Engineer: The target is the SPI-1 type III secretion system chaperone SpaK, from bacteria: MNIDIAAVLRQSLLLSGVNEKLLEDFDGHSTIALDFEDDVSICIDVIDEDVWIWNGVADENANLVSQRGALLLEKLMQGCAFARGGQLMLSTQDGEIVLKGMIHPEFLQSPERFIEALNEFYASVKDMRKSLQ

The starting design is an 88-residue minibinder: RRRKRIRIRVEVEEVEGPDGERVFYIRITFYRVDEETGEEEEVGVIEFETPYDPEEVFRFVYEVLLERLGFTPIQAAIVVFFLAAQMQ

Modelled complex:
Amino acid sequence: MNIDIAAVLRQSLLLSGVNEKLLEDFDGHSTIALDFEDDVSICIDVIDEDVWIWNGVADENANLVSQRGALLLEKLMQGCAFARGGQLMLSTQDGEIVLKGMIHPEFLQSPERFIEALNEFYASVKDMRKSLQ
Amino acid sequence: RRRKRIRIRVEVEEVEGPDGERVFYIRITFYRVDEETGEEEEVGVIEFETPYDPEEVFRFVYEVLLERLGFTPIQAAIVVFFLAAQMQ
């Protein structure tokens, strides 16, 4: 039988000020921002049953799309299995070019599947940003 | 009305346990961000020490978030994802 790691962890777990304030803010109307050390972030919006993930991958620049449009299209056309519709989207928002997608319901069925989608999105953001340097 | 923004930060430190084993100290802090000013208000913190067994830690944290803190499965998965990414 396995060692009961959960019992060990419960002895070491400390909770402070979490329940009331955090639950008020995690009420499904908040954008959740995950800021990584390499300045990449993942933003997550949960709206009813739909989960959107996004990142501002570049500043909006009129020449970027005209000069790099074929590259951007090629990357989108590679497809994205976790995204509803089979690929991620690019749009402009608040002076940025935003890479985004809505997570396919299949990837919302378990935490493991959802984490798989987030890992793949993070990799896509890093690849897109690198290509646009 | 503006959407609220929650920022999650994770601090991981390797420490030595009483018997010389490798143990990780993990602090997960949640902030509410004022989108107009950028000011952050701490709204929660979770701290714990864990043996070096990441798979069990993630399951434990996921269950605590669901059962004791009232997170939805998606919200709990987001926290565990970020924790796993920071522990690499």

Where do they meet?

Analyst: The binder's first strand pairs with the target strand around T31 and A33. Its second helix lies against a hydrophobic surface that includes the target's F26, I32, L34, F36 and F114, while its third strand runs beside target residues L14 to S16. None of these binders has been made or tested, so all structures and outcomes are computed. Each trial is compared with the parent, the best design up to that point.

Engineer: Is T50I with F81Y predicted to improve on the starting design?

Analyst: No, it is a large step backward in the prediction. Binder T50, on the third strand, only grazes target L9, whereas F81, on the second helix, sits among the target's L34, F36, I42, I115, L118 and N119. The variant has no reliable placement, and neither mutation can be blamed individually.

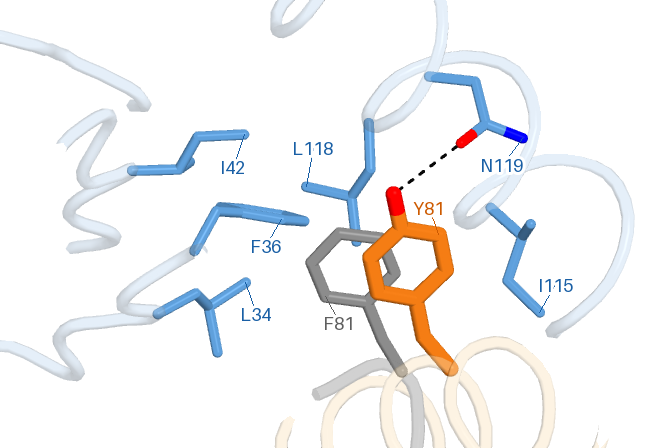
F81Y beside target L34, F36, I42 and L118, with the old side chain gray, the new one orange and target residues blue. Each close-up shows one of several predicted models, with close polar atoms joined by dashes; the text goes by what most predictions agree on, which may be fewer bonds.

Engineer: Would E49F be preferred over the parent for engaging the target?

Analyst: No, neither is predicted to bind better, so the parent stays. On the third strand, the glutamate brushes target L9 and S12, and the phenylalanine reaches target I3. That hydrophobic contact may be offset by losses elsewhere, such as binder E56 leaving target I5.

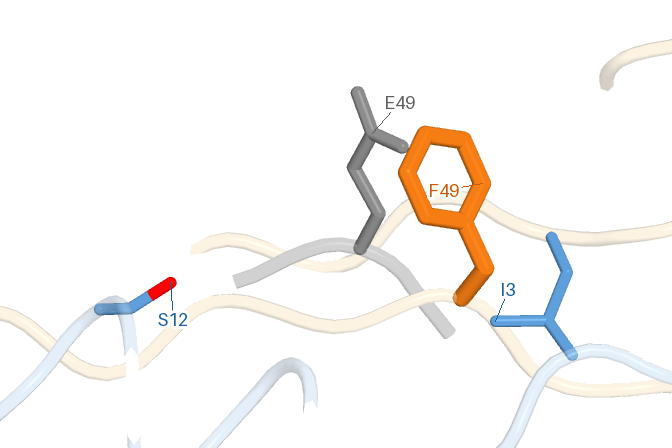
E49F with target I3 and S12.

Engineer: What does P73E with A77Y do to affinity?

Analyst: It raises predicted affinity, and the pair becomes part of the parent. Both lie on the second helix. Position 73 has no lasting target contact with either residue. Binder A77 rests against target P111 and F114, while the tyrosine only skims target L108, and binder E41 loses its salt bridge to target K21. These contacts don't explain the gain, and neither mutation can take sole credit.

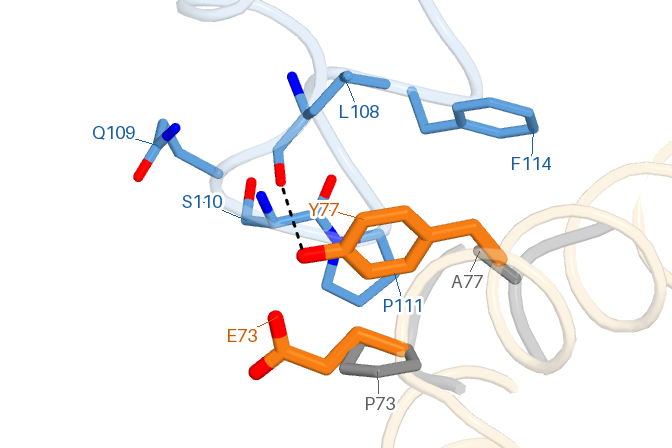
A77Y and P73E with target L108, P111 and F114.

Engineer: Would F30K with Y77W make binding worse or better?

Analyst: Far worse, by prediction. In the parent, F30 on the second strand leans against target F26, and Y77 lightly touches target L108. The variant finds no dependable binding position. A charged lysine may suit that aromatic neighbor poorly, or tryptophan may be too bulky, but the trial can't separate the two.

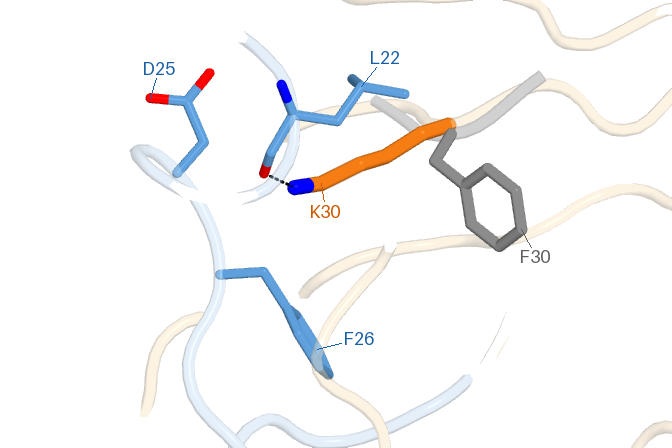
F30K with target L22, D25 and F26.

Engineer: Could R3Y weaken the interaction?

Analyst: Yes, it likely weakens it in the model, and is dropped. Binder R3, on the first strand, forms a salt bridge with target D45. Tyrosine lies against target T31 instead. Some contacts appear elsewhere, but apparently they don't make up for the lost charge pair.

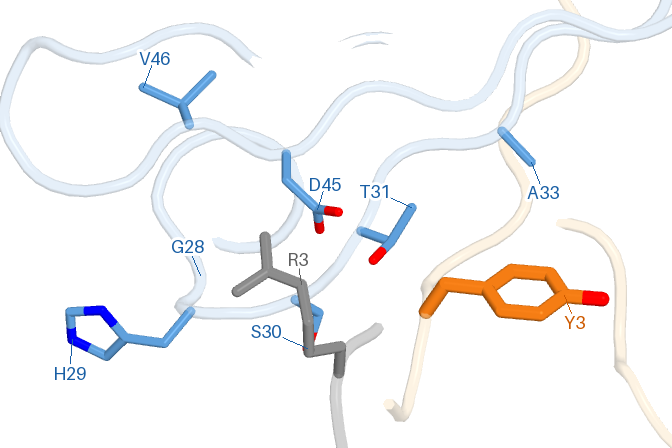
R3Y with target T31 and D45.

Engineer: Does E63R give better affinity than the parent has?

Analyst: Yes, predicted affinity is better, so R63 is carried forward. Neither side chain at this position on the first helix keeps a contact with the target, and binder P51 loses its contact with target I5. A more positive binder might suit this acidic target at a distance, but no direct contact accounts for the result.

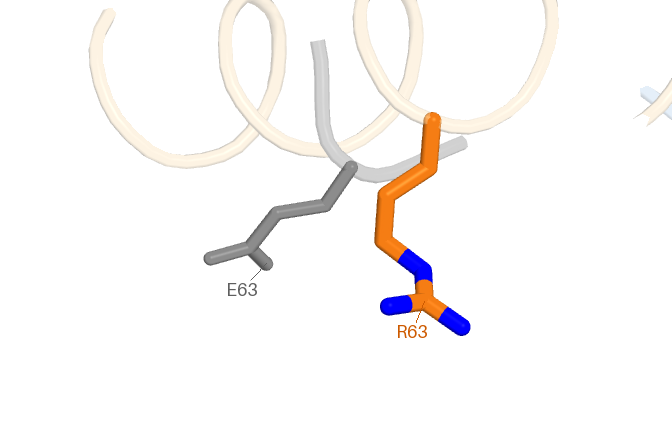
E63R with the old binder laid onto the new pose and no target residue near enough to draw.

Engineer: Is R1M with F82V predicted to be an improvement?

Analyst: No, the prediction is far worse. Position 1, at the binder's tip, has no steady contact before or after. Binder F82, on the second helix, covers target L34, F36 and L118, while valine reaches only L34. The binder shifts, and its I8 loses a backbone hydrogen bond to target A33. Losing the large ring is the likelier cause, though R1M comes with it.

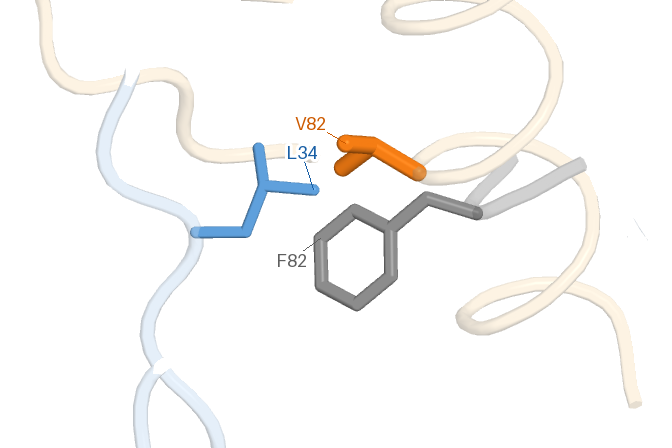
F82V with target L34, the old binder laid onto the new pose.

Engineer: Would R7Q be preferred over the parent?

Analyst: No, the parent is expected to bind better. At this first-strand position, both arginine and glutamine lie against target A33 and D35, but only arginine forms a salt bridge with D35. The binder also moves, and its I8 loses a backbone hydrogen bond to D35. The positive charge seems to help hold this end of the strand in place.

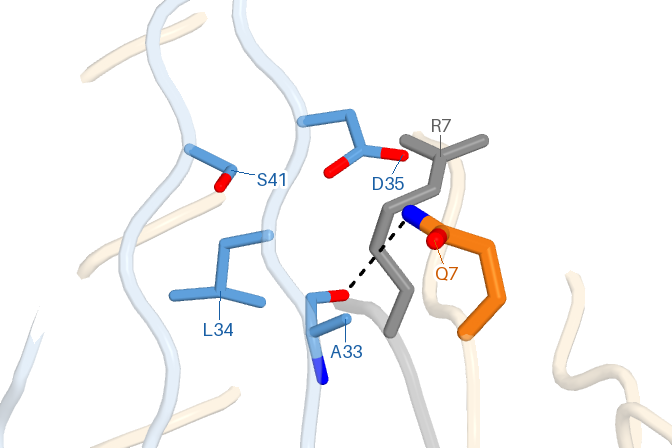
R7Q with target A33, L34 and D35.

Engineer: What does R5E do to affinity?

Analyst: It reduces predicted affinity. Both side chains contact target T31 and A33 from the first strand, so the local fit changes little. Elsewhere, binder E40 comes near the like-charged target D35, and binder F82 loses target L118. I infer that a negative charge is unwelcome on a strand facing the target's D35 and D45.

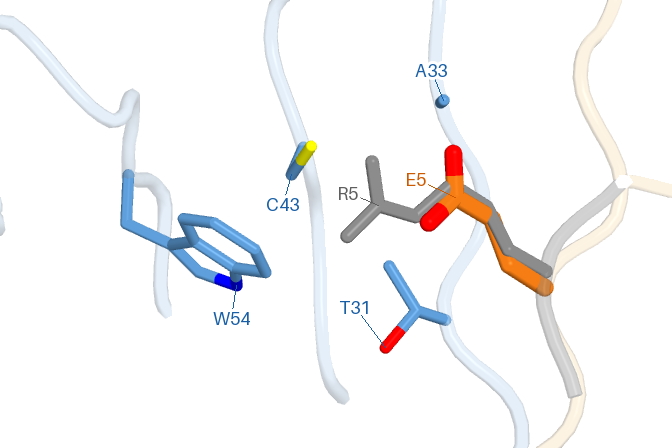
R5E with target T31, A33, C43 and W54.

Engineer: Would I46S with E47R make binding worse or better?

Analyst: The model makes it far worse, with no trustworthy placement. In the parent, these third-strand residues only brush the target, I46 at L13 and E47 at S12. Such light contacts don't explain so large a loss. Replacing a hydrophobic strand residue with serine might unsettle the binder's own fold, but neither mutation is isolated.

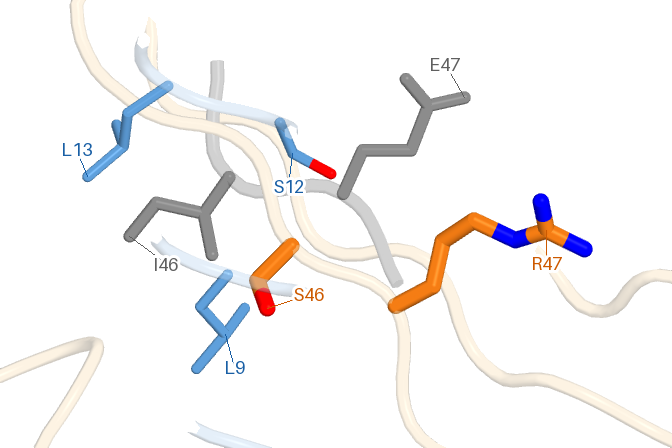
I46S and E47R with target L9, S12 and L13, the variant laid onto the parent's pose.

Engineer: Could F82R weaken the interaction?

Analyst: Yes, it is predicted to. Arginine keeps contact with target L34 and adds a hydrogen bond to the backbone of target D35, but gives up the phenylalanine's contacts with target F36 and L118, and the binder shifts. Valine loses those same neighbors, which suggests that this spot needs a broad hydrophobic face.

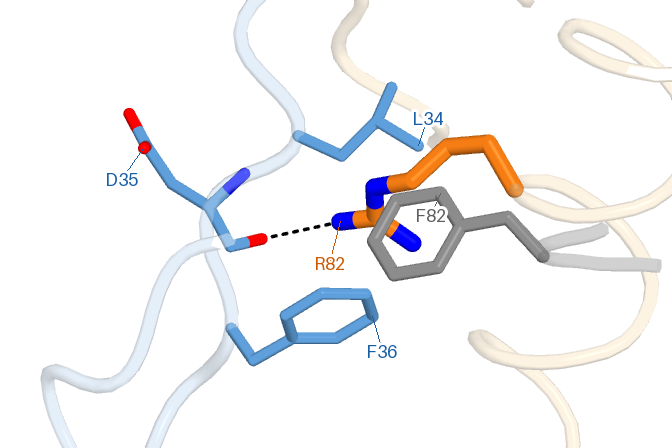
F82R with target L34, D35 and F36, the old binder laid onto the new pose.

Engineer: Does E49R with Q75N give better affinity?

Analyst: No, predicted affinity is far poorer. Position 49 has no steady contact either way. Binder Q75, on the second helix, touches target F26 and I32 and hydrogen-bonds to the backbone of target D27. Asparagine keeps only I32, and nearby binder I74 and I78 lose target E49 and V51, respectively. The shorter side chain plausibly lacks the reach, although E49R may contribute.

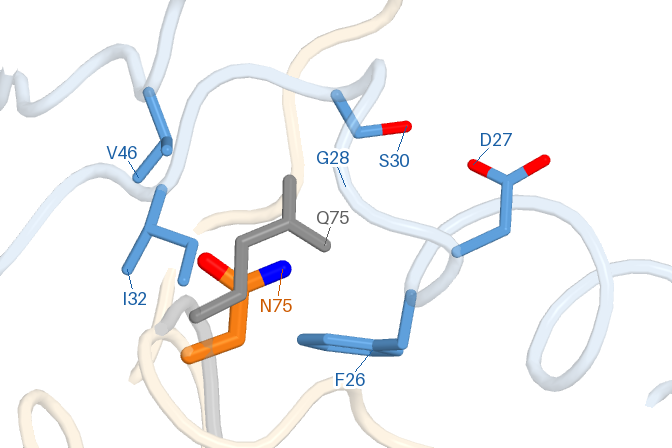
Q75N with target F26, D27 and I32.

Engineer: Is E56L with V79Y predicted to improve on the parent?

Analyst: No, it is a large predicted setback. Binder E56 is in a loop with no persistent target contact in this parent, while V79, on the second helix, sits against target I32. The variant cannot be placed with confidence. Tyrosine may crowd a space that fits valine, but the pair leaves that unproven.

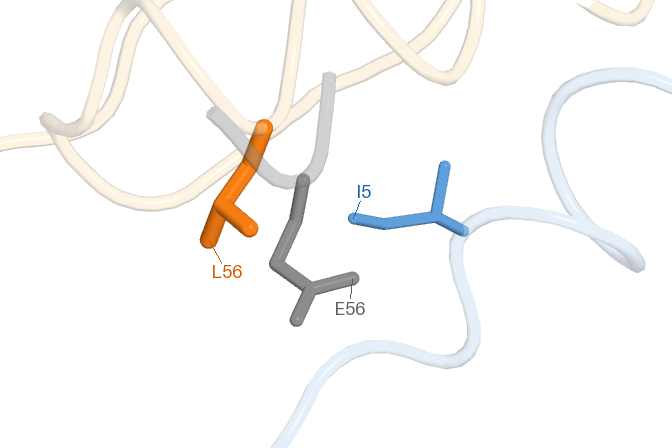
E56L with target I5, the variant laid onto the parent's pose.

Engineer: Would R2N be preferred over the parent?

Analyst: No, they are predicted to bind about equally, and R2 stays. In the binder's opening loop, arginine grazes target D94 and asparagine grazes target H29. Binder Y77 gains a hydrogen bond to the backbone of target L108, without evident benefit. Position 2 seems peripheral.

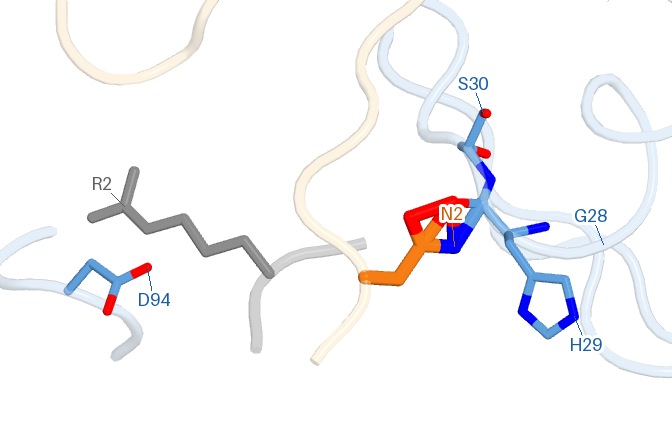
R2N with target H29 and D94.

Engineer: What does F81Y on its own do to affinity?

Analyst: It raises predicted affinity and joins the parent. Before the mutation, binder F81 lies against target residues L108 to P111 and F114. The binder shifts, and Y81 settles among the target's L34, F36, I42, F114, I115, L118 and N119, much where F81 sits in the starting design. Binder I8 gains target L34, and binder F58 gains target P111. Tyrosine keeps the aromatic ring, and its hydroxyl may suit the pocket's polar edge, though no hydrogen bond from it is evident. The loss in the first trial may therefore reflect T50I or the different parent.

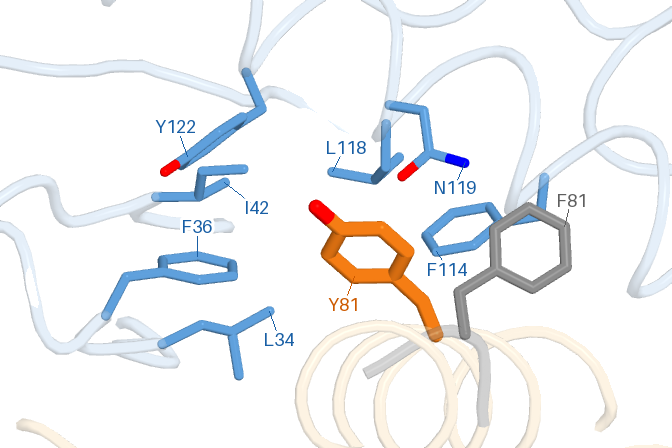
F81Y with target L34, F36, I42, F114, L118 and N119, the old binder laid onto the new pose.

Engineer: Would I6A with Q86E make binding worse or better?

Analyst: Far worse, as computed. Binder I6, on the first strand, contacts target D25 and I32. Alanine touches target F26 instead and keeps the backbone hydrogen bonds to target T31 and A33. Near the end of the second helix, Q86 skims target F36, and glutamate loses that touch. Binder I8 and F58 also lose the contacts they have just gained. Strand pairing may need hydrophobic bulk beside it, though the added charge could matter too.

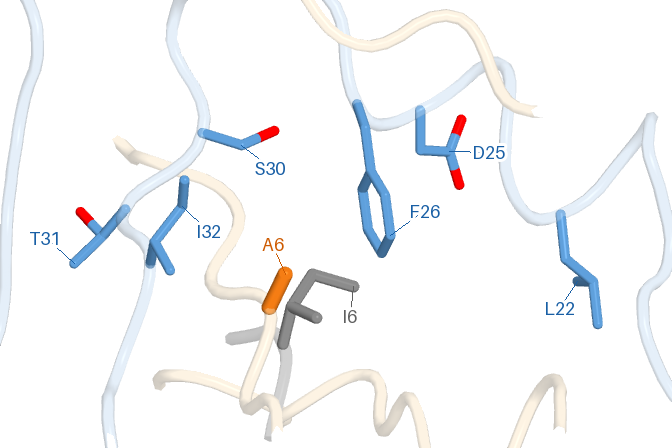
I6A with target D25, F26, T31 and I32.

Engineer: Which design is best overall?

Analyst: The one carrying E63R, P73E, A77Y and F81Y, which is predicted to bind far better than the start and has a confidently modelled interface: RRRKRIRIRVEVEEVEGPDGERVFYIRITFYRVDEETGEEEEVGVIEFETPYDPEEVFRFVYRVLLERLGFTEIQAYIVVYFLAAQMQ

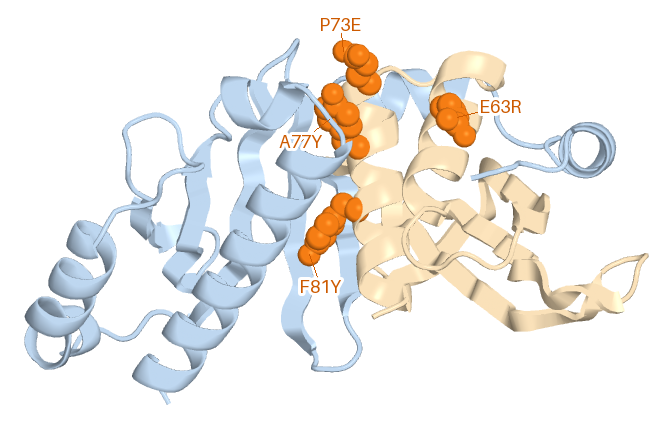
The whole final complex, with the target pale blue, the binder pale orange and side chains that differ from the start as orange spheres.

Engineer: What does this target want from a binder?

Analyst: The predictions favor a strand paired with target T31 and A33, carrying hydrophobic I6 and I8 against target I32 and arginines at positions 3, 5 and 7. Binder R3 and R7 pair with target D45 and D35.

They also favor a helix that fills the hydrophobic surface, with binder I78 against target I32, L34, I44 and F114, Y81 in the pocket between target F36 and L118, and F82 over target L34 and F36. In the final model, binder Y77 lies along target P111 and F114 and hydrogen-bonds to the backbone of L108 and S110, while binder F30, Q75 and V79 surround target F26. Binder E73 and R63 are retained without any contact to explain their value.

The clearest things to avoid are removing those first-strand positive charges and putting arginine at position 82. With less certainty, because the mutations come in pairs, the predictions also disfavor shrinking binder I6, Q75 or F82, putting a charge at position 30, and enlarging V79.